Mutating an antibody Fv against a DUF6968 family protein

The surface that the antibody covered on its target, a DUF6968 family protein from Pseudomonadota, comprised a helix bearing aromatic and basic side chains, neighbouring strands, a short loop and the amino terminus. All structures and binding outcomes described here were computed, and none was measured in an assay.

Target sequence: MPSQIFAAERIWFAVAPDGTEHEVVVAIGPPTKAERGEWRSVASVGCLETATHSIAGIDSWQAIELAMRFSARRIGHFAEIGWRFYWERGGELATAQDLACVS

Starting Fv: VH: EVQLVESGGGLVQPGGSLRLSCAASGFTLDKFPMHWVRQAPGKGLEWVGWIIAFIGSTDYADSVKGRFTISADTSKNTAYLQMNSLRAEDTAVYYCARFEVASNYWGQGTLVTVSS VL: DIQMTQSPSSLSASVGDRVTITCRASQDYRQYIAWYQQKPGKAPKLLIYSASNLASGVPSRFSGSGSGTDFTLTISSLQPEDFATYYCQQTHSNALTFGQGTKVEIK

Computed backbone of the complex, before any changes:
């Protein structure tokens, strides 16, 4: 299997603090069972970080939930330092709440 | 200003243990993924593992799984790499890093030498 | 076998030369390729992220291109401070994968 297939994506238009424009793909991988029995789901915040993370959970549900929570926290950080996210160029703002609806 | 400072490197015998520290300043460590990357003398970069403290998650390269453990103490804003069952091939400069768009933050590195 | 193959492993060049380094990924990683510069005794420095975007403070003589599995770092006019080792890096799962490095030396 390829090392990465995403189960869900959100594709946003982003403006960095310096005014540069980017396409940001926030993505969650399908949960898979790892060799030691934990479940993992890959979380990516696109070009915003040079790393992705395979987030561990007790089961497939938790792996996805934690991956979404991680992604929301990361988007929140970039918004806090001046990044702006939009559903499309000229469109509505997108925020961390659009990635995770829990606390 | 974001800074990362590694410490705890040194000479250790094969089979021994050593704990490295990564002290963070200018940001709250538990809010970011923190990575360890190593580089053997004259060789390339090799990812070791990461911790995301706020969700309690870690992962490791296959070469170190079962021997190395990453942890964090948020009250000290510090991440740790516990290295057990050290082998000669673990000899390297160890960096902690925070990866982010347009700028990555790396410490200066700390040298671990595994030798009789 | 690593999943990133850099070419060449080393090269010699003169100040002012155009230098091209390639990186081939074993799978299509959606341009999440980064390039790093490392000088002896120093931590790596990010040059290029997402295949083609300059990192903060990086001179415009550096450029990145490519998509799919083939990526290129170009230095349009080599400067004395550019003699270093260059790494490509991808991130696609839990593992960061670095190429083996390309050493750029004075001819």

Residues were numbered sequentially along each chain, and antibody residues are marked VH or VL. Each mutant was compared with the parent sequence, meaning the best design up to that point.

In the starting Fv, VH Phe32Tyr with VL Tyr49Leu was predicted to reduce binding greatly. VH Phe32 had rested against target Arg74 and His77 on the helix, and VL Tyr49, in the framework, against target Cys47. The mutant could not be placed reliably, so the effects of the added hydroxyl and the lost ring remained unresolved.

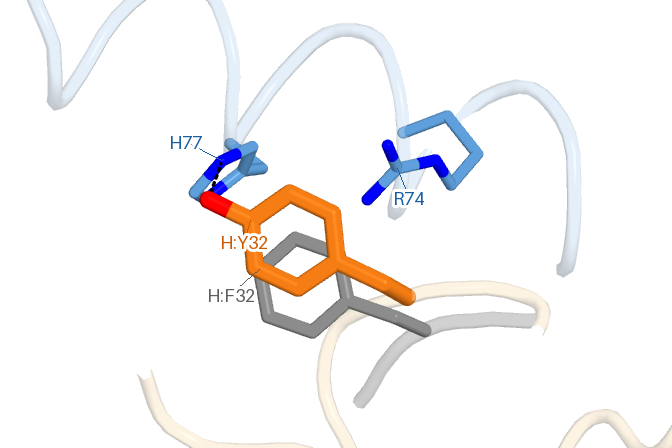
VH Phe32Tyr near target Arg74 and His77, with the old side chain gray, the new one orange and target residues blue. Each close-up shows one of several predicted models, with close polar atoms joined by dashes; the text follows the consensus of the predictions, so the two can differ.

Versus the parent sequence, VH Val101Ala with VL His92Tyr was predicted to bind better. In CDR-H3, alanine gave up valine's contacts with target Cys47 and Trp83 but kept its packing and backbone hydrogen bond with target Leu48. In CDR-L3, tyrosine met target Phe6 where histidine had met target Gln4. Aromatic packing may have helped, although neither mutation was tested alone. Both were carried forward.

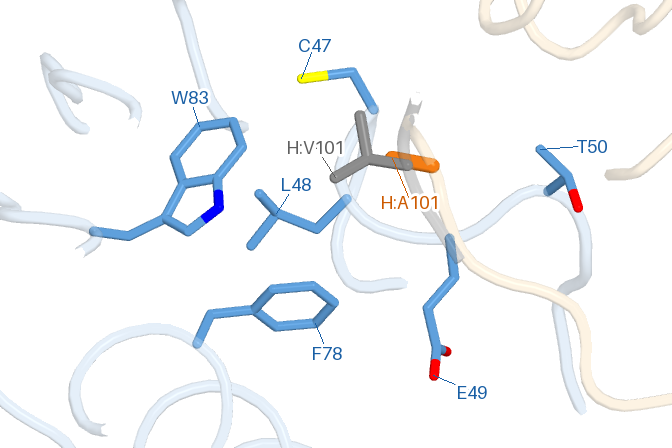
VH Val101Ala near target Cys47, Leu48, Glu49 and Trp83.

VH Phe32Val with VH Asp59Pro gave a looser predicted binder. Valine scarcely reached target Arg74 and His77, while proline removed the salt bridge to target Arg40. The backbone hydrogen bond from VH Thr58 to that arginine also disappeared. Either the smaller side chain or the missing charge could have been responsible.

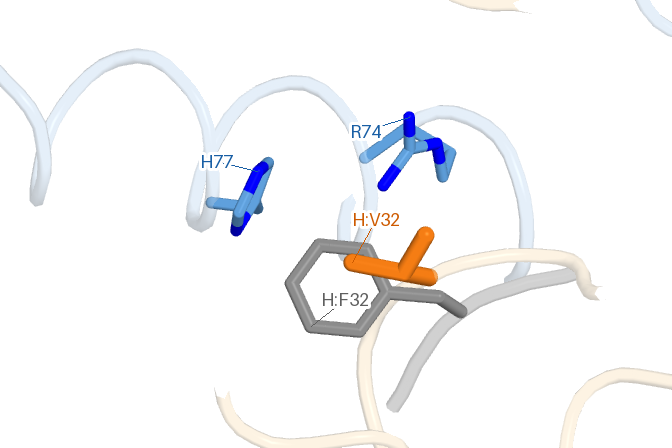
VH Phe32Val near target Arg74 and His77.

In this binder, VH Phe54Val sharply reduced predicted binding. The CDR-H2 phenylalanine had lain against target Phe70 and Arg73, and no dependable complex emerged without it. A flat ring suits both an aromatic neighbour and the face of an arginine, and valine probably could not replace these interactions.

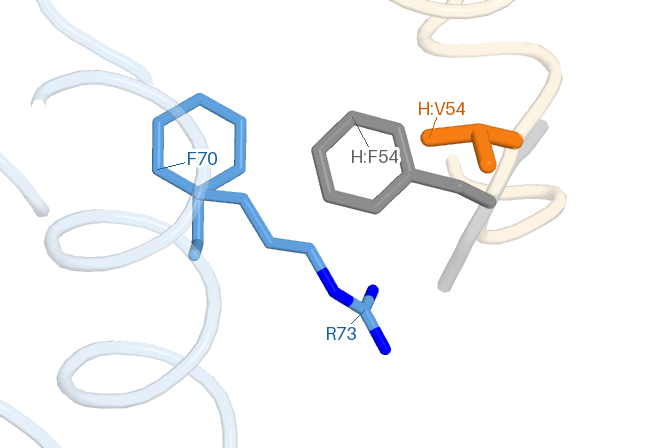
VH Phe54Val near target Phe70 and Arg73.

Relative to the parent sequence, VH Lys31Ile bound better in the model. The CDR-H1 lysine had only grazed target Arg73 and Arg74, whereas isoleucine packed against target Arg73 and His77. The likely benefits were added nonpolar contact and the removal of a positive charge beside a basic helix. This mutant became the parent sequence.

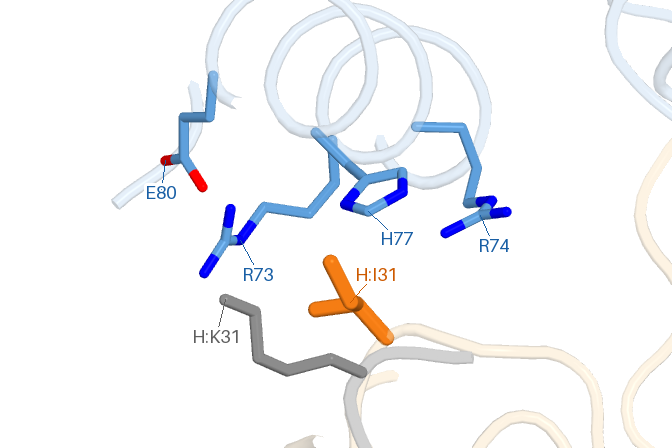
VH Lys31Ile near target Arg73, Arg74 and His77.

Combining VH Phe54Gly with VH Ala101Val yielded a weaker predicted binder. Glycine abandoned the ring's contacts with target Arg69, Phe70 and Arg73, and adjacent VH Ile55 lost target Leu66. The restored valine touched more of the target, including Cys47, Phe78 and Trp83, but the pair still fell short.

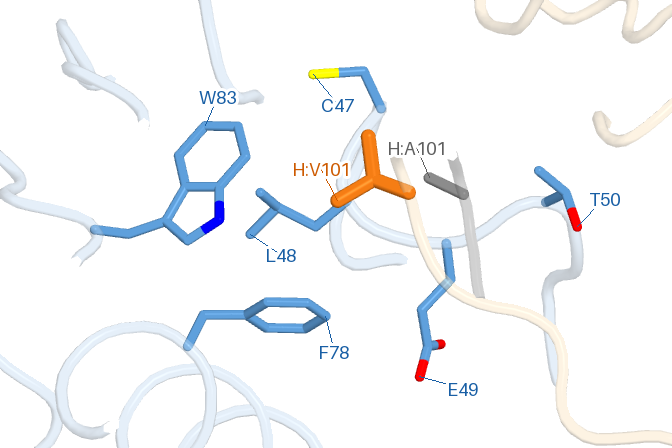
VH Ala101Val near target Cys47, Leu48, Phe78 and Trp83.

VH Phe54Ile together with VH Asp59Lys greatly reduced predicted binding. The mutant's position on the target was uncertain. Isoleucine preserved hydrophobicity without the ring that had covered target Phe70, and lysine put a positive charge where aspartate had paired with target Arg40. Both were plausible liabilities.

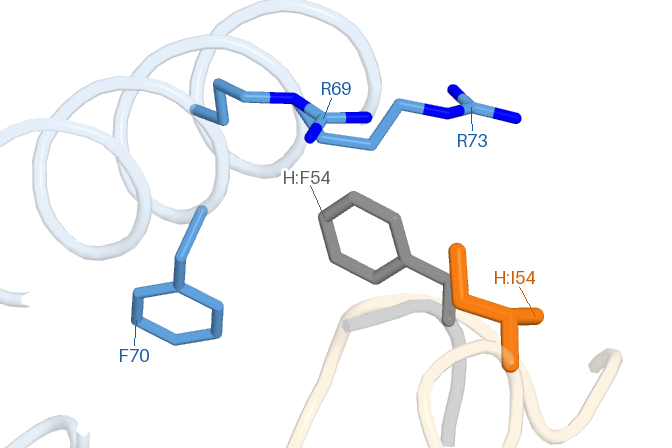
VH Phe54Ile laid onto the parent's pose, near target Arg69, Phe70 and Arg73.

Against the parent sequence, VH Glu100Tyr with VL Ser93Phe was computed to bind far worse. The glutamate had formed a salt bridge with target Arg74 and a hydrogen bond with target His77, while the serine had lightly touched target Thr52. With no trustworthy model of the complex, lost charge pairing and added bulk could not be separated.

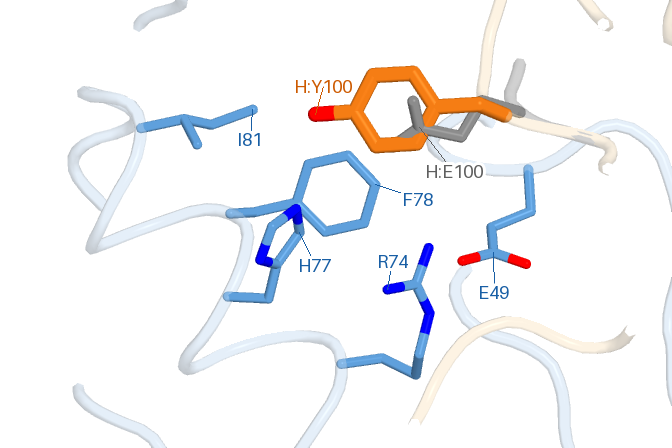
VH Glu100Tyr near target Arg74, His77 and Phe78.

The mutant carrying VH Asp30Ser and VH Pro33Val was a looser predicted binder. Neither residue at VH position 30 contacted the target consistently. Valine retained proline's packing on target His53 and Phe70 but lost target Arg74, and VH His35 and Ile52 both lost contact with target His53. Proline may have held CDR-H1 in a shape that supported these neighbours.

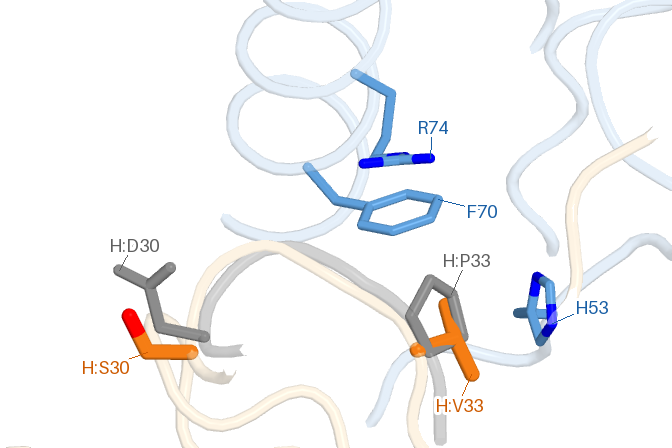
VH Pro33Val and VH Asp30Ser, with target His53, Phe70 and Arg74.

In this design, VH Ile52Glu with VL Arg30Ile severely reduced predicted binding. The isoleucine had packed against target His53 and Phe70, and the arginine had hydrogen-bonded to the backbone of target Gln4. No binding arrangement was well supported. Burying a carboxylate beside target Phe70 may have been costly, though the VL mutation could also have contributed.

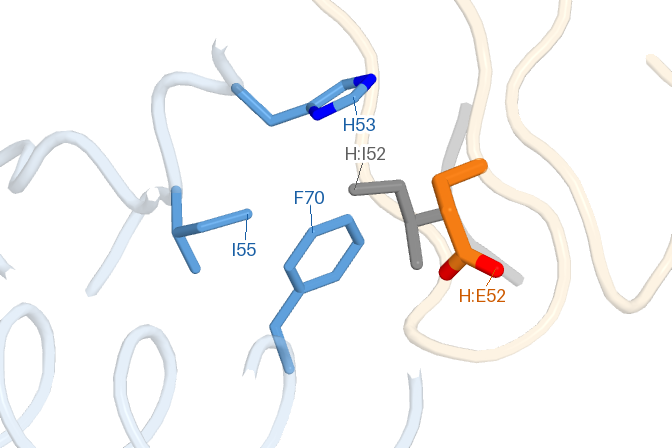
VH Ile52Glu near target His53, Ile55 and Phe70.

Compared with the parent sequence, VH Phe99Gln with VL Ser93Asp was predicted to bind about equally well. Old and new residues alike only brushed the target, at Glu49 and Thr50 for the VH position and Thr52 for the VL position. Such marginal contact probably explained the tolerance. Neither mutation was kept.

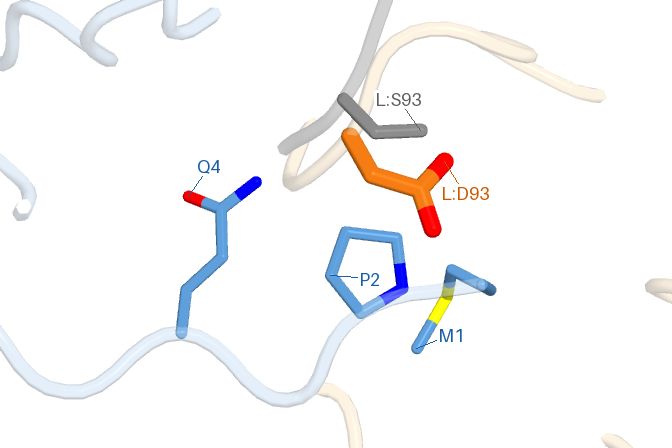
VL Ser93Asp near target Met1, Pro2 and Gln4.

VH Phe32Asn with VH Pro33Ser produced a weaker predicted binder. Asparagine hydrogen-bonded to target Arg74 and serine to target His53, but the phenylalanine's packing on the helix was lost, as was the proline's on target Phe70 and Arg74. The new bonds, which must compete with water, apparently did not repay that loss.

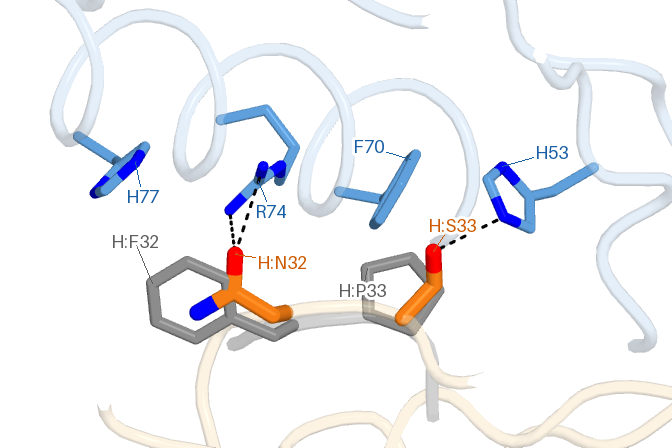
VH Pro33Ser and VH Phe32Asn near target His53, Phe70, Arg74 and His77.

In this binder, VH Phe99Asp with VH Ala101Pro boosted predicted binding. Aspartate packed against and hydrogen-bonded to target Thr50, which phenylalanine had hardly touched. Proline, lacking an amide hydrogen, gave up the backbone bond to target Leu48 but fitted against target Leu48, Glu49 and Thr50. The new polar contact, a stiffer CDR-H3 or both may have helped, and the pair entered the parent sequence.

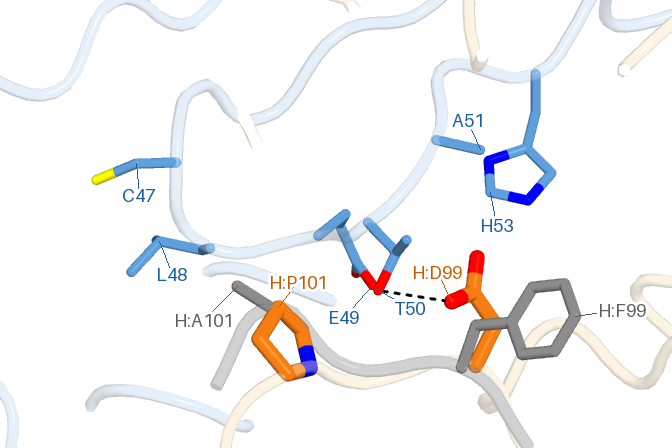
VH Ala101Pro and VH Phe99Asp near target Leu48, Glu49 and Thr50.

Versus this parent, VH Phe54Asn with VH Glu100Leu was predicted to bind much worse. Asparagine left target Arg69, Phe70 and Arg73, and leucine exchanged glutamate's contacts with target Arg74, His77 and Phe78 for packing on target Leu48. The Fv shifted, bringing VH Ile31 onto target Phe78 and Ile81, as might follow from losing its hold on the helix.

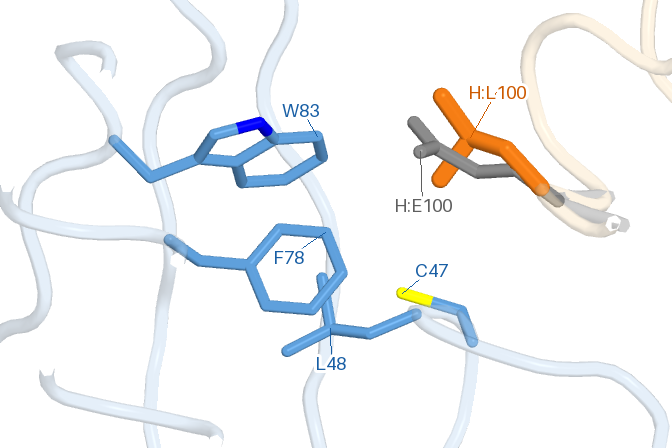
VH Glu100Leu, with the old binder laid onto the new pose, near target Cys47, Leu48, Phe78 and Trp83.

VH Glu100Leu alone gave a far looser predicted binder. Leucine made only a glancing contact with target Ala51, and the glutamate's bonds to target Arg74 and His77 were gone. VH Asp99 paired with the arginine instead but released target Thr50. The neighbouring acid therefore seemed unable to substitute for the glutamate.

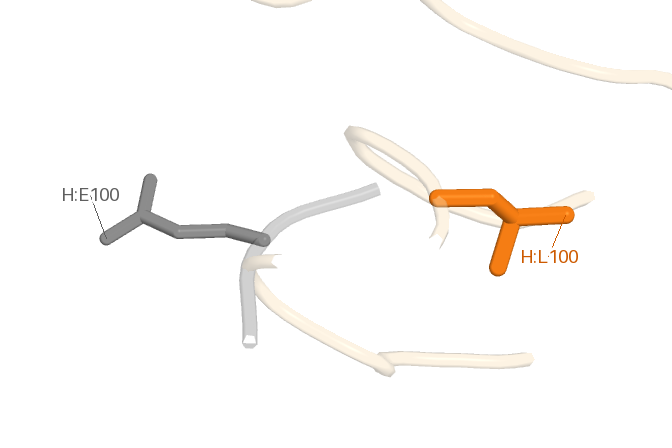
VH Glu100Leu, with the old binder laid onto the new pose and no target residue close enough to be drawn.

VL Tyr32Asn did not appreciably alter predicted binding. Packing on target Thr52 gave way to a hydrogen bond with target Gln4, and VL Tyr92 moved from target Phe6 to Gln4. These exchanges may have balanced out, and the parent sequence was retained.

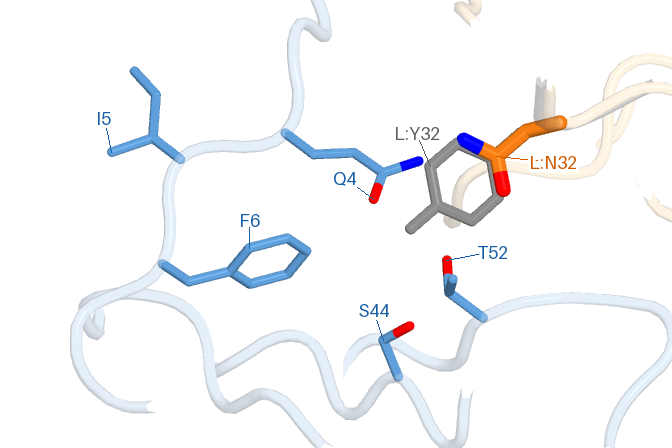
VL Tyr32Asn near target Gln4, Phe6 and Thr52.

The best design overall carried VH Lys31Ile, Phe99Asp and Val101Pro and VL His92Tyr. Its interface was modelled with confidence, and it was predicted to bind far better than the starting Fv.

Final Fv: VH: EVQLVESGGGLVQPGGSLRLSCAASGFTLDIFPMHWVRQAPGKGLEWVGWIIAFIGSTDYADSVKGRFTISADTSKNTAYLQMNSLRAEDTAVYYCARDEPASNYWGQGTLVTVSS VL: DIQMTQSPSSLSASVGDRVTITCRASQDYRQYIAWYQQKPGKAPKLLIYSASNLASGVPSRFSGSGSGTDFTLTISSLQPEDFATYYCQQTYSNALTFGQGTKVEIK

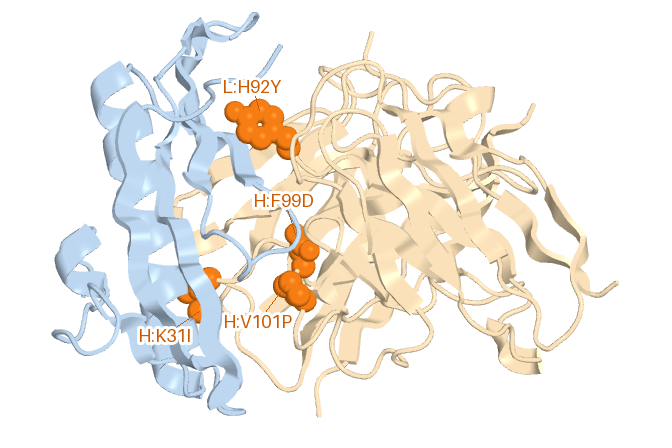
The final complex, with the target pale blue, the Fv pale orange and side chains that differ from the start as orange spheres.

The predictions favored a binder that met the target's basic helix with both packing and negative charge. Single mutations gave the clearest support, for aromatic VH Phe54 against target Phe70 and Arg73, acidic VH Glu100 against target Arg74 and His77, and nonpolar VH Ile31 against target Arg73 and His77.

Paired mutations suggested keeping VH Phe32 on the helix, VH Pro33 and Ile52 on target His53 and Phe70, and acidic VH Asp59 at target Arg40. They also favored VH Asp99 and compact VH Pro101 at the target loop from Leu48 to Thr50, and aromatic VL Tyr92 near target Phe6. The changes to avoid, on these predictions, were removing the ring at VH 54 or the acid at VH 100, placing lysine beside the target's arginines, and trading packing around target His53 and Phe70 for polar side chains.